Biochemist: The target is DauB, an NAD(P)H-dependent anabolic L-arginine dehydrogenase from Pseudomonadota, and the design is a 64-residue minibinder.

Target: MLDADVILLCTSSAGPVLDPRQLSKPALITSISTNAVRAHEVPPATLSEMDVYCDYRVTTPGSAGEMRIAAEQHGWQPEAIVGDLAQLISGAVQKPNYQRHAFFRSIGLGLEDIALANALYRLQRAD

Starting design: MEELRAGNISVIVSPDSPRSFARALPLLPALYVIGDFPESEVRELRRQLERALRRALREERRRQ

Predicted structure:
Amino acid sequence: MLDADVILLCTSSAGPVLDPRQLSKPALITSISTNAVRAHEVPPATLSEMDVYCDYRVTTPGSAGEMRIAAEQHGWQPEAIVGDLAQLISGAVQKPNYQRHAFFRSIGLGLEDIALANALYRLQRAD
Amino acid sequence: MEELRAGNISVIVSPDSPRSFARALPLLPALYVIGDFPESEVRELRRQLERALRRALREERRRQ
């Protein structure tokens, strides 16, 4: 499987495209998926085996497919999230130590819109 | 599924959708916040993603 240090999952898949248990070393795995209900890119059961982070801890667990399924079927709770983006930026939580996989889940709040706006702005200026 | 690779950073995208590339861009700032990555690899990956997004947006605009 992948020998990468960082894996960004940005697919339209309805279910897993990467099983973290098959990776040979701890990695940073990020996932944004789509906004389809229950769409996810890693097996929900593996959330309890990773250090989990997200973009916004108030909203993301209710929308992310693997987090919803993990809560429903595997006893996972949003309180297990180590931190969100604001907490990492402010230093309120520490960065991953890679004793196990770090998993960062985004649902595209604000950051996707900002990135798209920047891309459109650059396209106008570069031309 | 398609893979874009810059050194030890791998991006898995759905190439049928231009917005798949746009969805990858917001994750790049998170790499600086949450990870400790070679800046040159992140910058190269950003260039690849922005180029792909720019092409896709031009194609959408041309068809409209």

How does it sit?

Structural biologist: Every structure and outcome here is a prediction, with no binding measured. Binder residues 8 to 12 pair backbone to backbone with the target strand from V6 to C10. The binder's first helix lies across a hydrophobic patch that includes target L28, I32, L88 and F104.

Biochemist: Each round makes swaps in the best binder so far, the parent. What happens with L27Y?

Structural biologist: L27, in the first helix, rests against target I32 and F104. The swap underperforms in silico and is dropped. Tyrosine hydrogen-bonds to target S106, G108 and E112 but leaves F104, so polar contacts seem a poor trade for that hydrophobic fit.

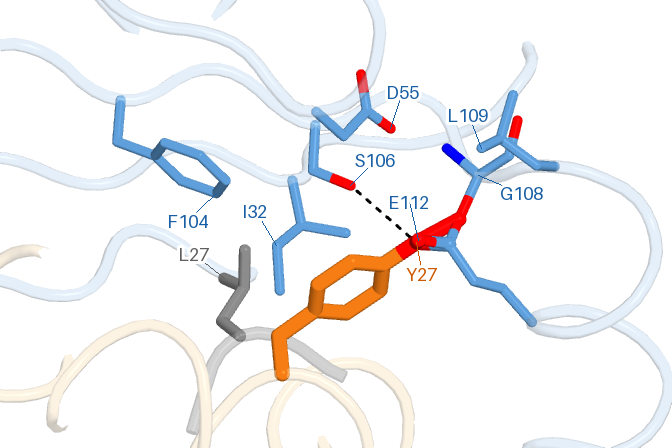
L27Y near target I32, F104, S106 and E112, with the old side chain gray, the new one orange and the target blue. These views use one predicted model apiece and draw its polar contacts as dashes; only those that persist from model to model count as bonds in the text.

Biochemist: What about A6S?

Structural biologist: A6, in the first strand, has no stable target contact. Predicted binding is essentially unchanged, and the parent stays. Serine finds no partner either.

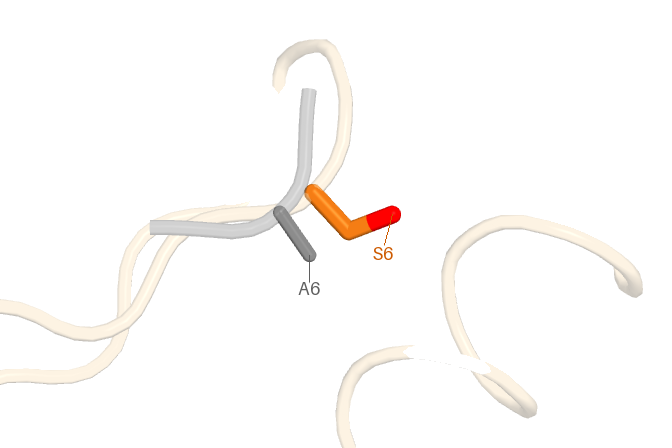
A6S, with no target residue close enough to show.

Biochemist: And V33A?

Structural biologist: V33, late in the first helix, leans on target L85, L88 and I89. Predicted binding is stronger, making this the new parent. Alanine only grazes those residues; a smaller side chain may let the helix settle more comfortably.

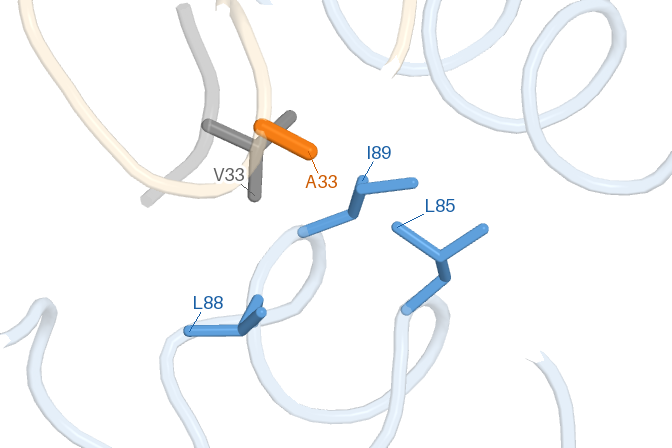
V33A beside target L85, L88 and I89.

Biochemist: How do M1F, N8G and P29A fare together?

Structural biologist: M1 touches target T11, N8 pairs with the backbone of target D5 and V6, and P29 meets target E112 and L116. The combination is computed to be highly unfavorable and is discarded. Phenylalanine adds target V17, but glycine loses D5 and alanine holds nothing steadily. Those losses may matter, though no single swap can be blamed.

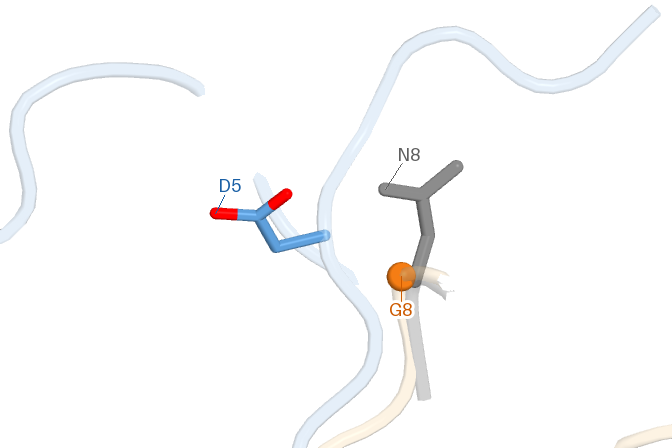
N8G next to target D5.

Biochemist: What does R5Q do?

Structural biologist: R5, in the first strand, forms a salt bridge with target D3 and touches A4 beside it. Predicted binding is weaker, so arginine stays. Neutral glutamine keeps neither contact, and the lost charge pair is a plausible cause.

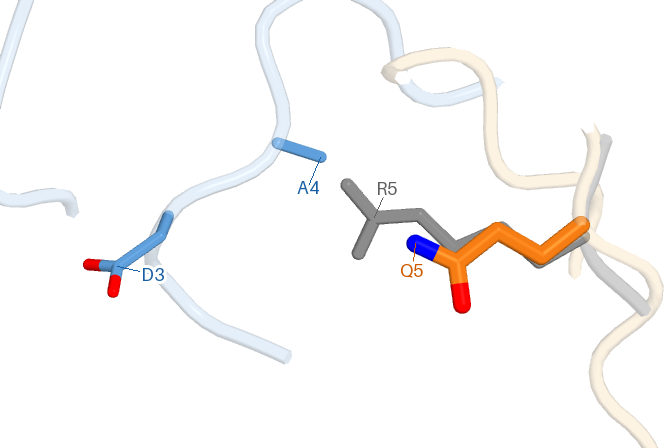
R5Q with target D3 and A4.

Biochemist: Now S10I, A30Y and F37V?

Structural biologist: S10 pairs with the backbone of target V6 and L8, A30 touches target F104, and F37, in a loop, covers target V6 and L28. The trio outperforms the parent in silico and replaces it. Isoleucine preserves the pairing, tyrosine adds target L85, and valine just brushes V6. Binder R19 gains salt bridges to target E112 and D113, while binder R5 loses its own. The gain could come from any of the three swaps.

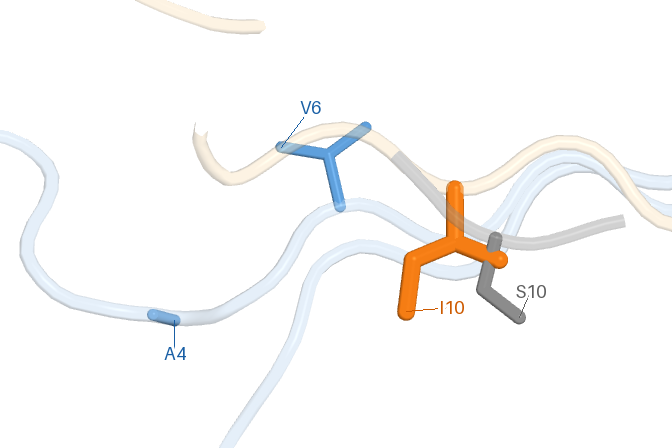
S10I alongside target A4 and V6.

Biochemist: What comes of I9A?

Structural biologist: I9, in the pairing strand, sits against target V6. Predicted binding is much weaker, and the swap is rejected. Alanine still reaches V6, but the binder shifts and its R19 loses both salt bridges. Isoleucine's branched bulk probably helps hold the strand in position.

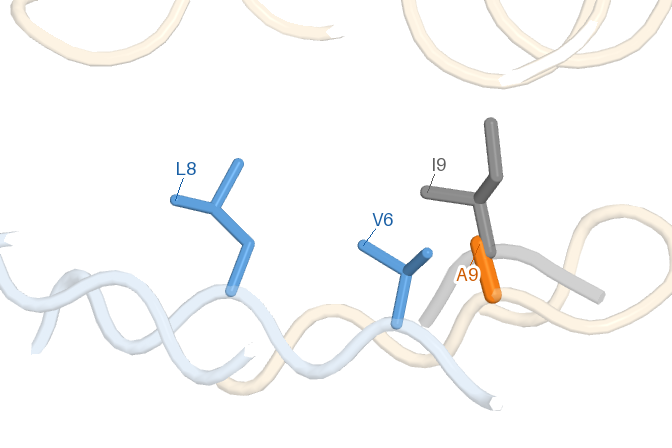
I9A near target V6 and L8.

Biochemist: And V11A with L25M and D36E?

Structural biologist: V11 contacts target L8, L25 contacts target A115, and D36 forms a salt bridge with target K95. This set underperforms in silico and is set aside. Alanine hardly reaches L8, and neither methionine nor glutamate keeps a stable partner. Any of these losses could contribute.

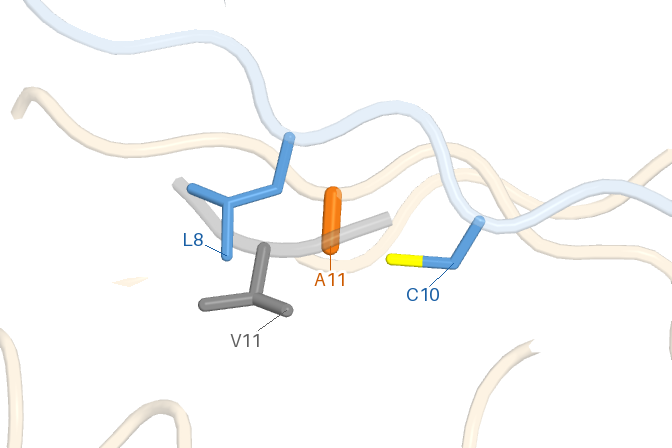
V11A facing target L8 and C10.

Biochemist: How about R19K, L28I and R61M?

Structural biologist: Besides its bridges to target E112 and D113, R19 touches target L116. L28 skims target L8, and R61, in the second helix, meets target L123 and bridges to D127. Together the swaps are computed to be unfavorable, so the parent stands. Lysine retains only L116, isoleucine has no lasting contact, and methionine gives up the bridge. Arginine's broad charged group may span the acidic pair better than lysine, but that swap isn't isolated.

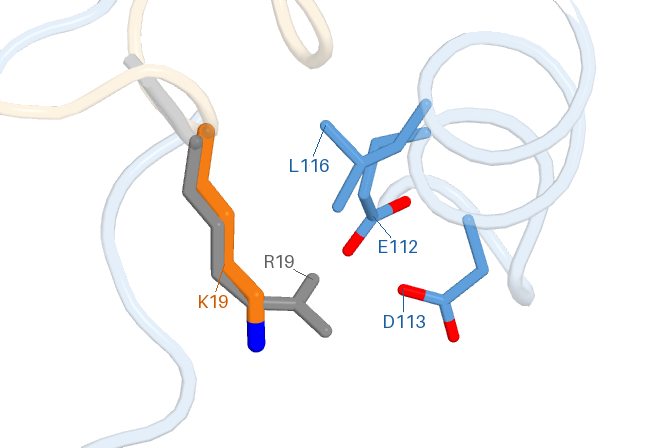
R19K with target E112, D113 and L116.

Biochemist: What of N8G, this time with S14D and A24G?

Structural biologist: In this parent, N8 pairs with target V6, S14 hydrogen-bonds to the backbone of target S12, and A24 rests on target C10. Predicted binding weakens, and none is kept. G8 and D14 actually add hydrogen bonds, while G24 scarcely touches C10. Two glycines may loosen the binder, particularly the one in the helix, though their effects can't be separated from the aspartate's.

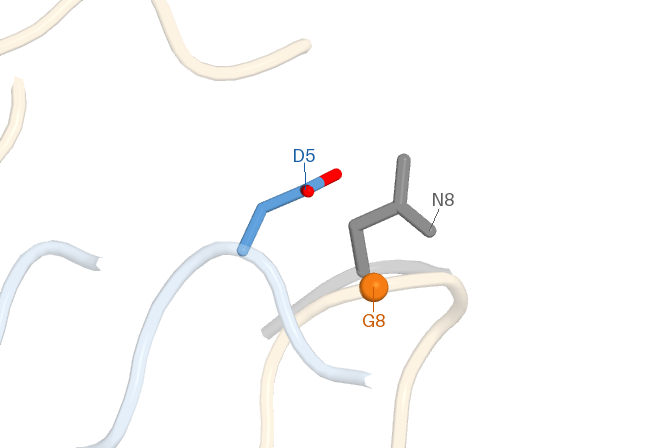
N8G beside target D5.

Biochemist: What happens with L31M?

Structural biologist: L31, in the first helix, presses on target L8. The variant underperforms badly in silico, so leucine remains. Methionine leaves L8 and only grazes target L28, the binder moves, and its R19 bridges disappear. Leucine's branched shape seems to matter, beyond being hydrophobic.

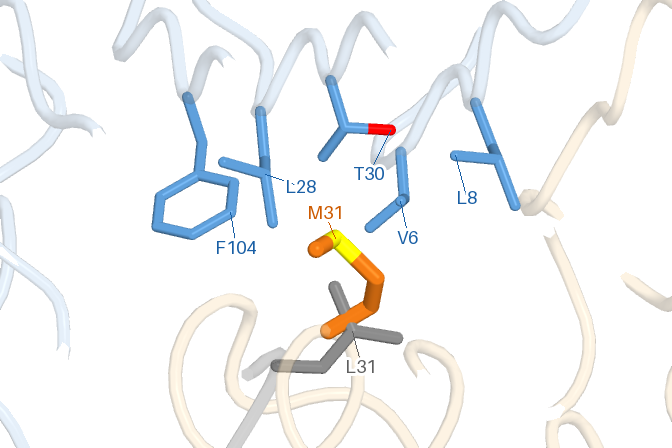
L31M among target V6, L8, L28, T30 and F104.

Biochemist: And P26V?

Structural biologist: P26, within the first helix, touches target L111. The swap is computed to be favorable and joins the parent. Valine keeps L111 and adds target I32 and E112. It likely fills the space better, and it restores a backbone NH that may steady the helix.

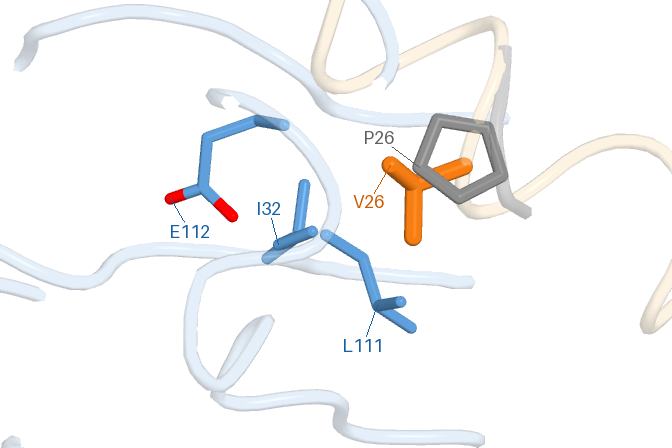
P26V against target I32, L111 and E112.

Biochemist: What does E3D do?

Structural biologist: E3, in the first strand, only brushes target L2. The variant performs much like the parent in silico and isn't adopted. Aspartate makes no stable contact, but there is little to lose.

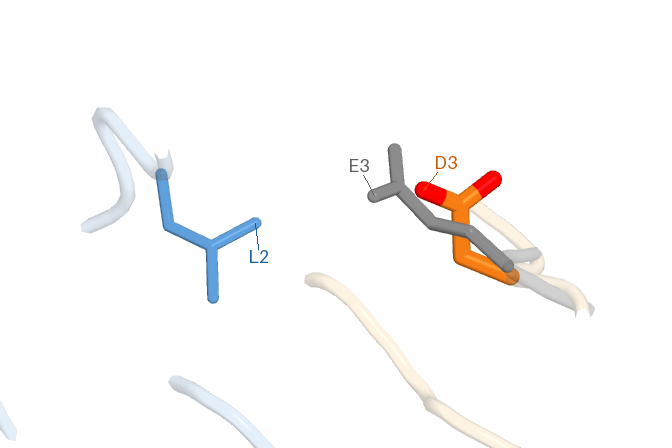
E3D near target L2.

Biochemist: How does R61N fare?

Structural biologist: R61 bridges to target D127. Predicted binding hardly changes, and the parent is retained. Asparagine loses the bridge, suggesting that this peripheral charge pair contributes little.

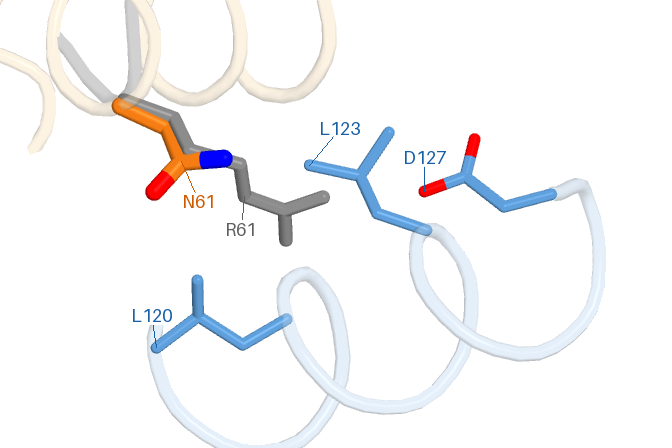
R61N with target L120, L123 and D127.

Biochemist: And Y30S?

Structural biologist: Y30 lies on target L85 and F104. The swap is computed to be roughly neutral and isn't carried forward. Serine keeps only F104, so the ring appears dispensable in this parent.

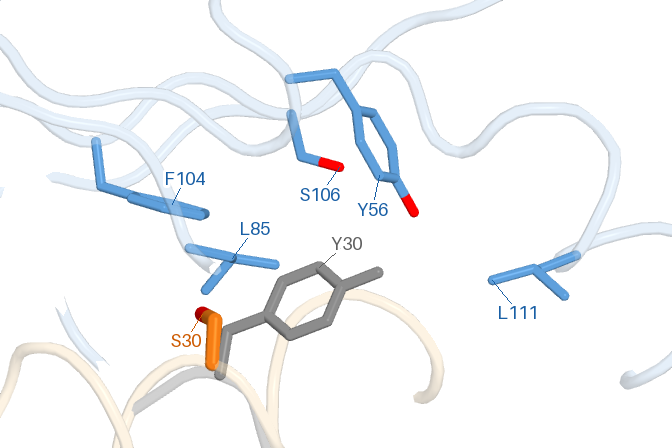
Y30S near target Y56, L85 and F104.

Biochemist: What about V11W, R19I and R23Y?

Structural biologist: V11 contacts target L8, and R19 bridges to target E112 and D113. R23 touches target I32 and hydrogen-bonds to the backbone of target T11. Predicted binding is far weaker, and the set is dropped. The binder has no reliable placement, so new contacts can't be read. Crowding at the strand and the loss of two positive charges are both possible causes.

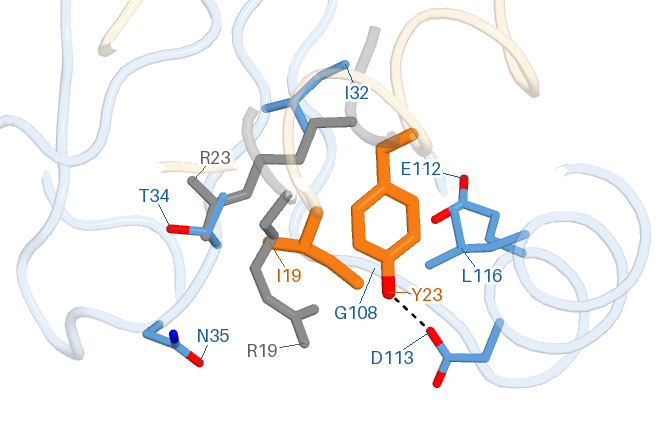
R23Y and R19I near target I32, T34, E112, D113 and L116.

Biochemist: And A33S?

Structural biologist: A33 lightly touches target L85, L88, I89 and K95. Predicted binding is about level, so alanine stays. Serine makes the same light contacts, consistent with small size mattering more than polarity here.

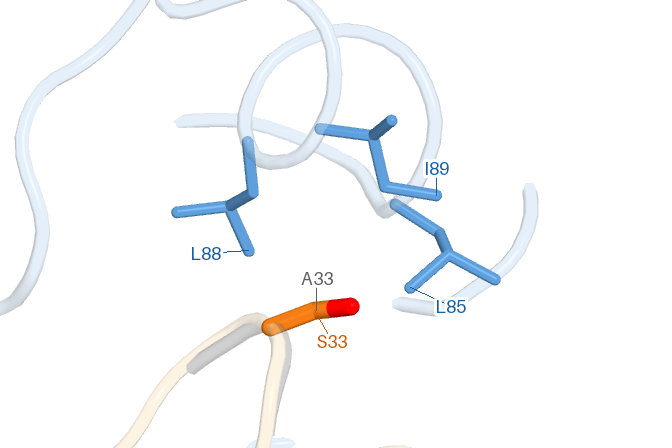
A33S beside target L85, L88 and I89.

Biochemist: Which design is best overall?

Structural biologist: The parent carrying S10I, P26V, A30Y, V33A and F37V. It far outperforms the starting design in silico, with a confidently predicted interface.

Final design: MEELRAGNIIVIVSPDSPRSFARALVLLPYLYAIGDVPESEVRELRRQLERALRRALREERRRQ

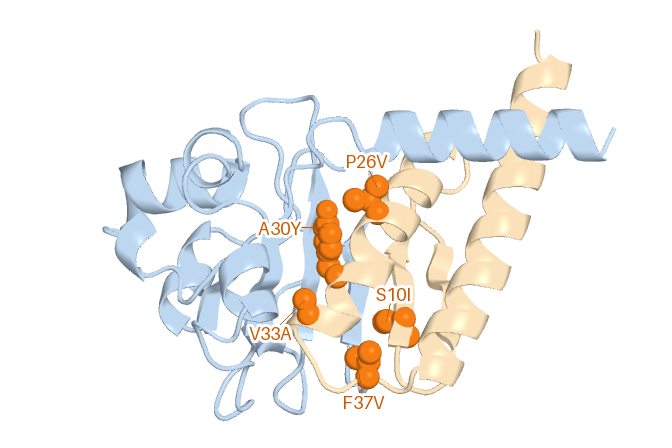
The final complex, with the target pale blue, the binder pale orange and the side chains changed from the start as orange spheres.

Biochemist: So what does this target want from a binder?

Structural biologist: The predictions favor a strand paired along target V6 to C10, with branched hydrophobic side chains at binder 9 to 12; the clearest evidence is for I9. In the first helix, they favor leucine at 31 against target L8, leucine at 27 against target I32 and F104, valine at 26, and a small residue at 33. Binder I34 also covers this hydrophobic patch, though it is never varied.

Arginine at binder 19 suits target E112 and D113, although it is only swapped alongside other residues. The second helix lies along target A119, L120 and L123. Binder positions 3, 6, 30 and 61 tolerate the single swaps tried there.

The predictions argue against shrinking binder I9, putting methionine at 31 or tyrosine at 27, and restoring valine at 33. Less directly, they caution against adding glycines or removing the arginines at 19 and 23.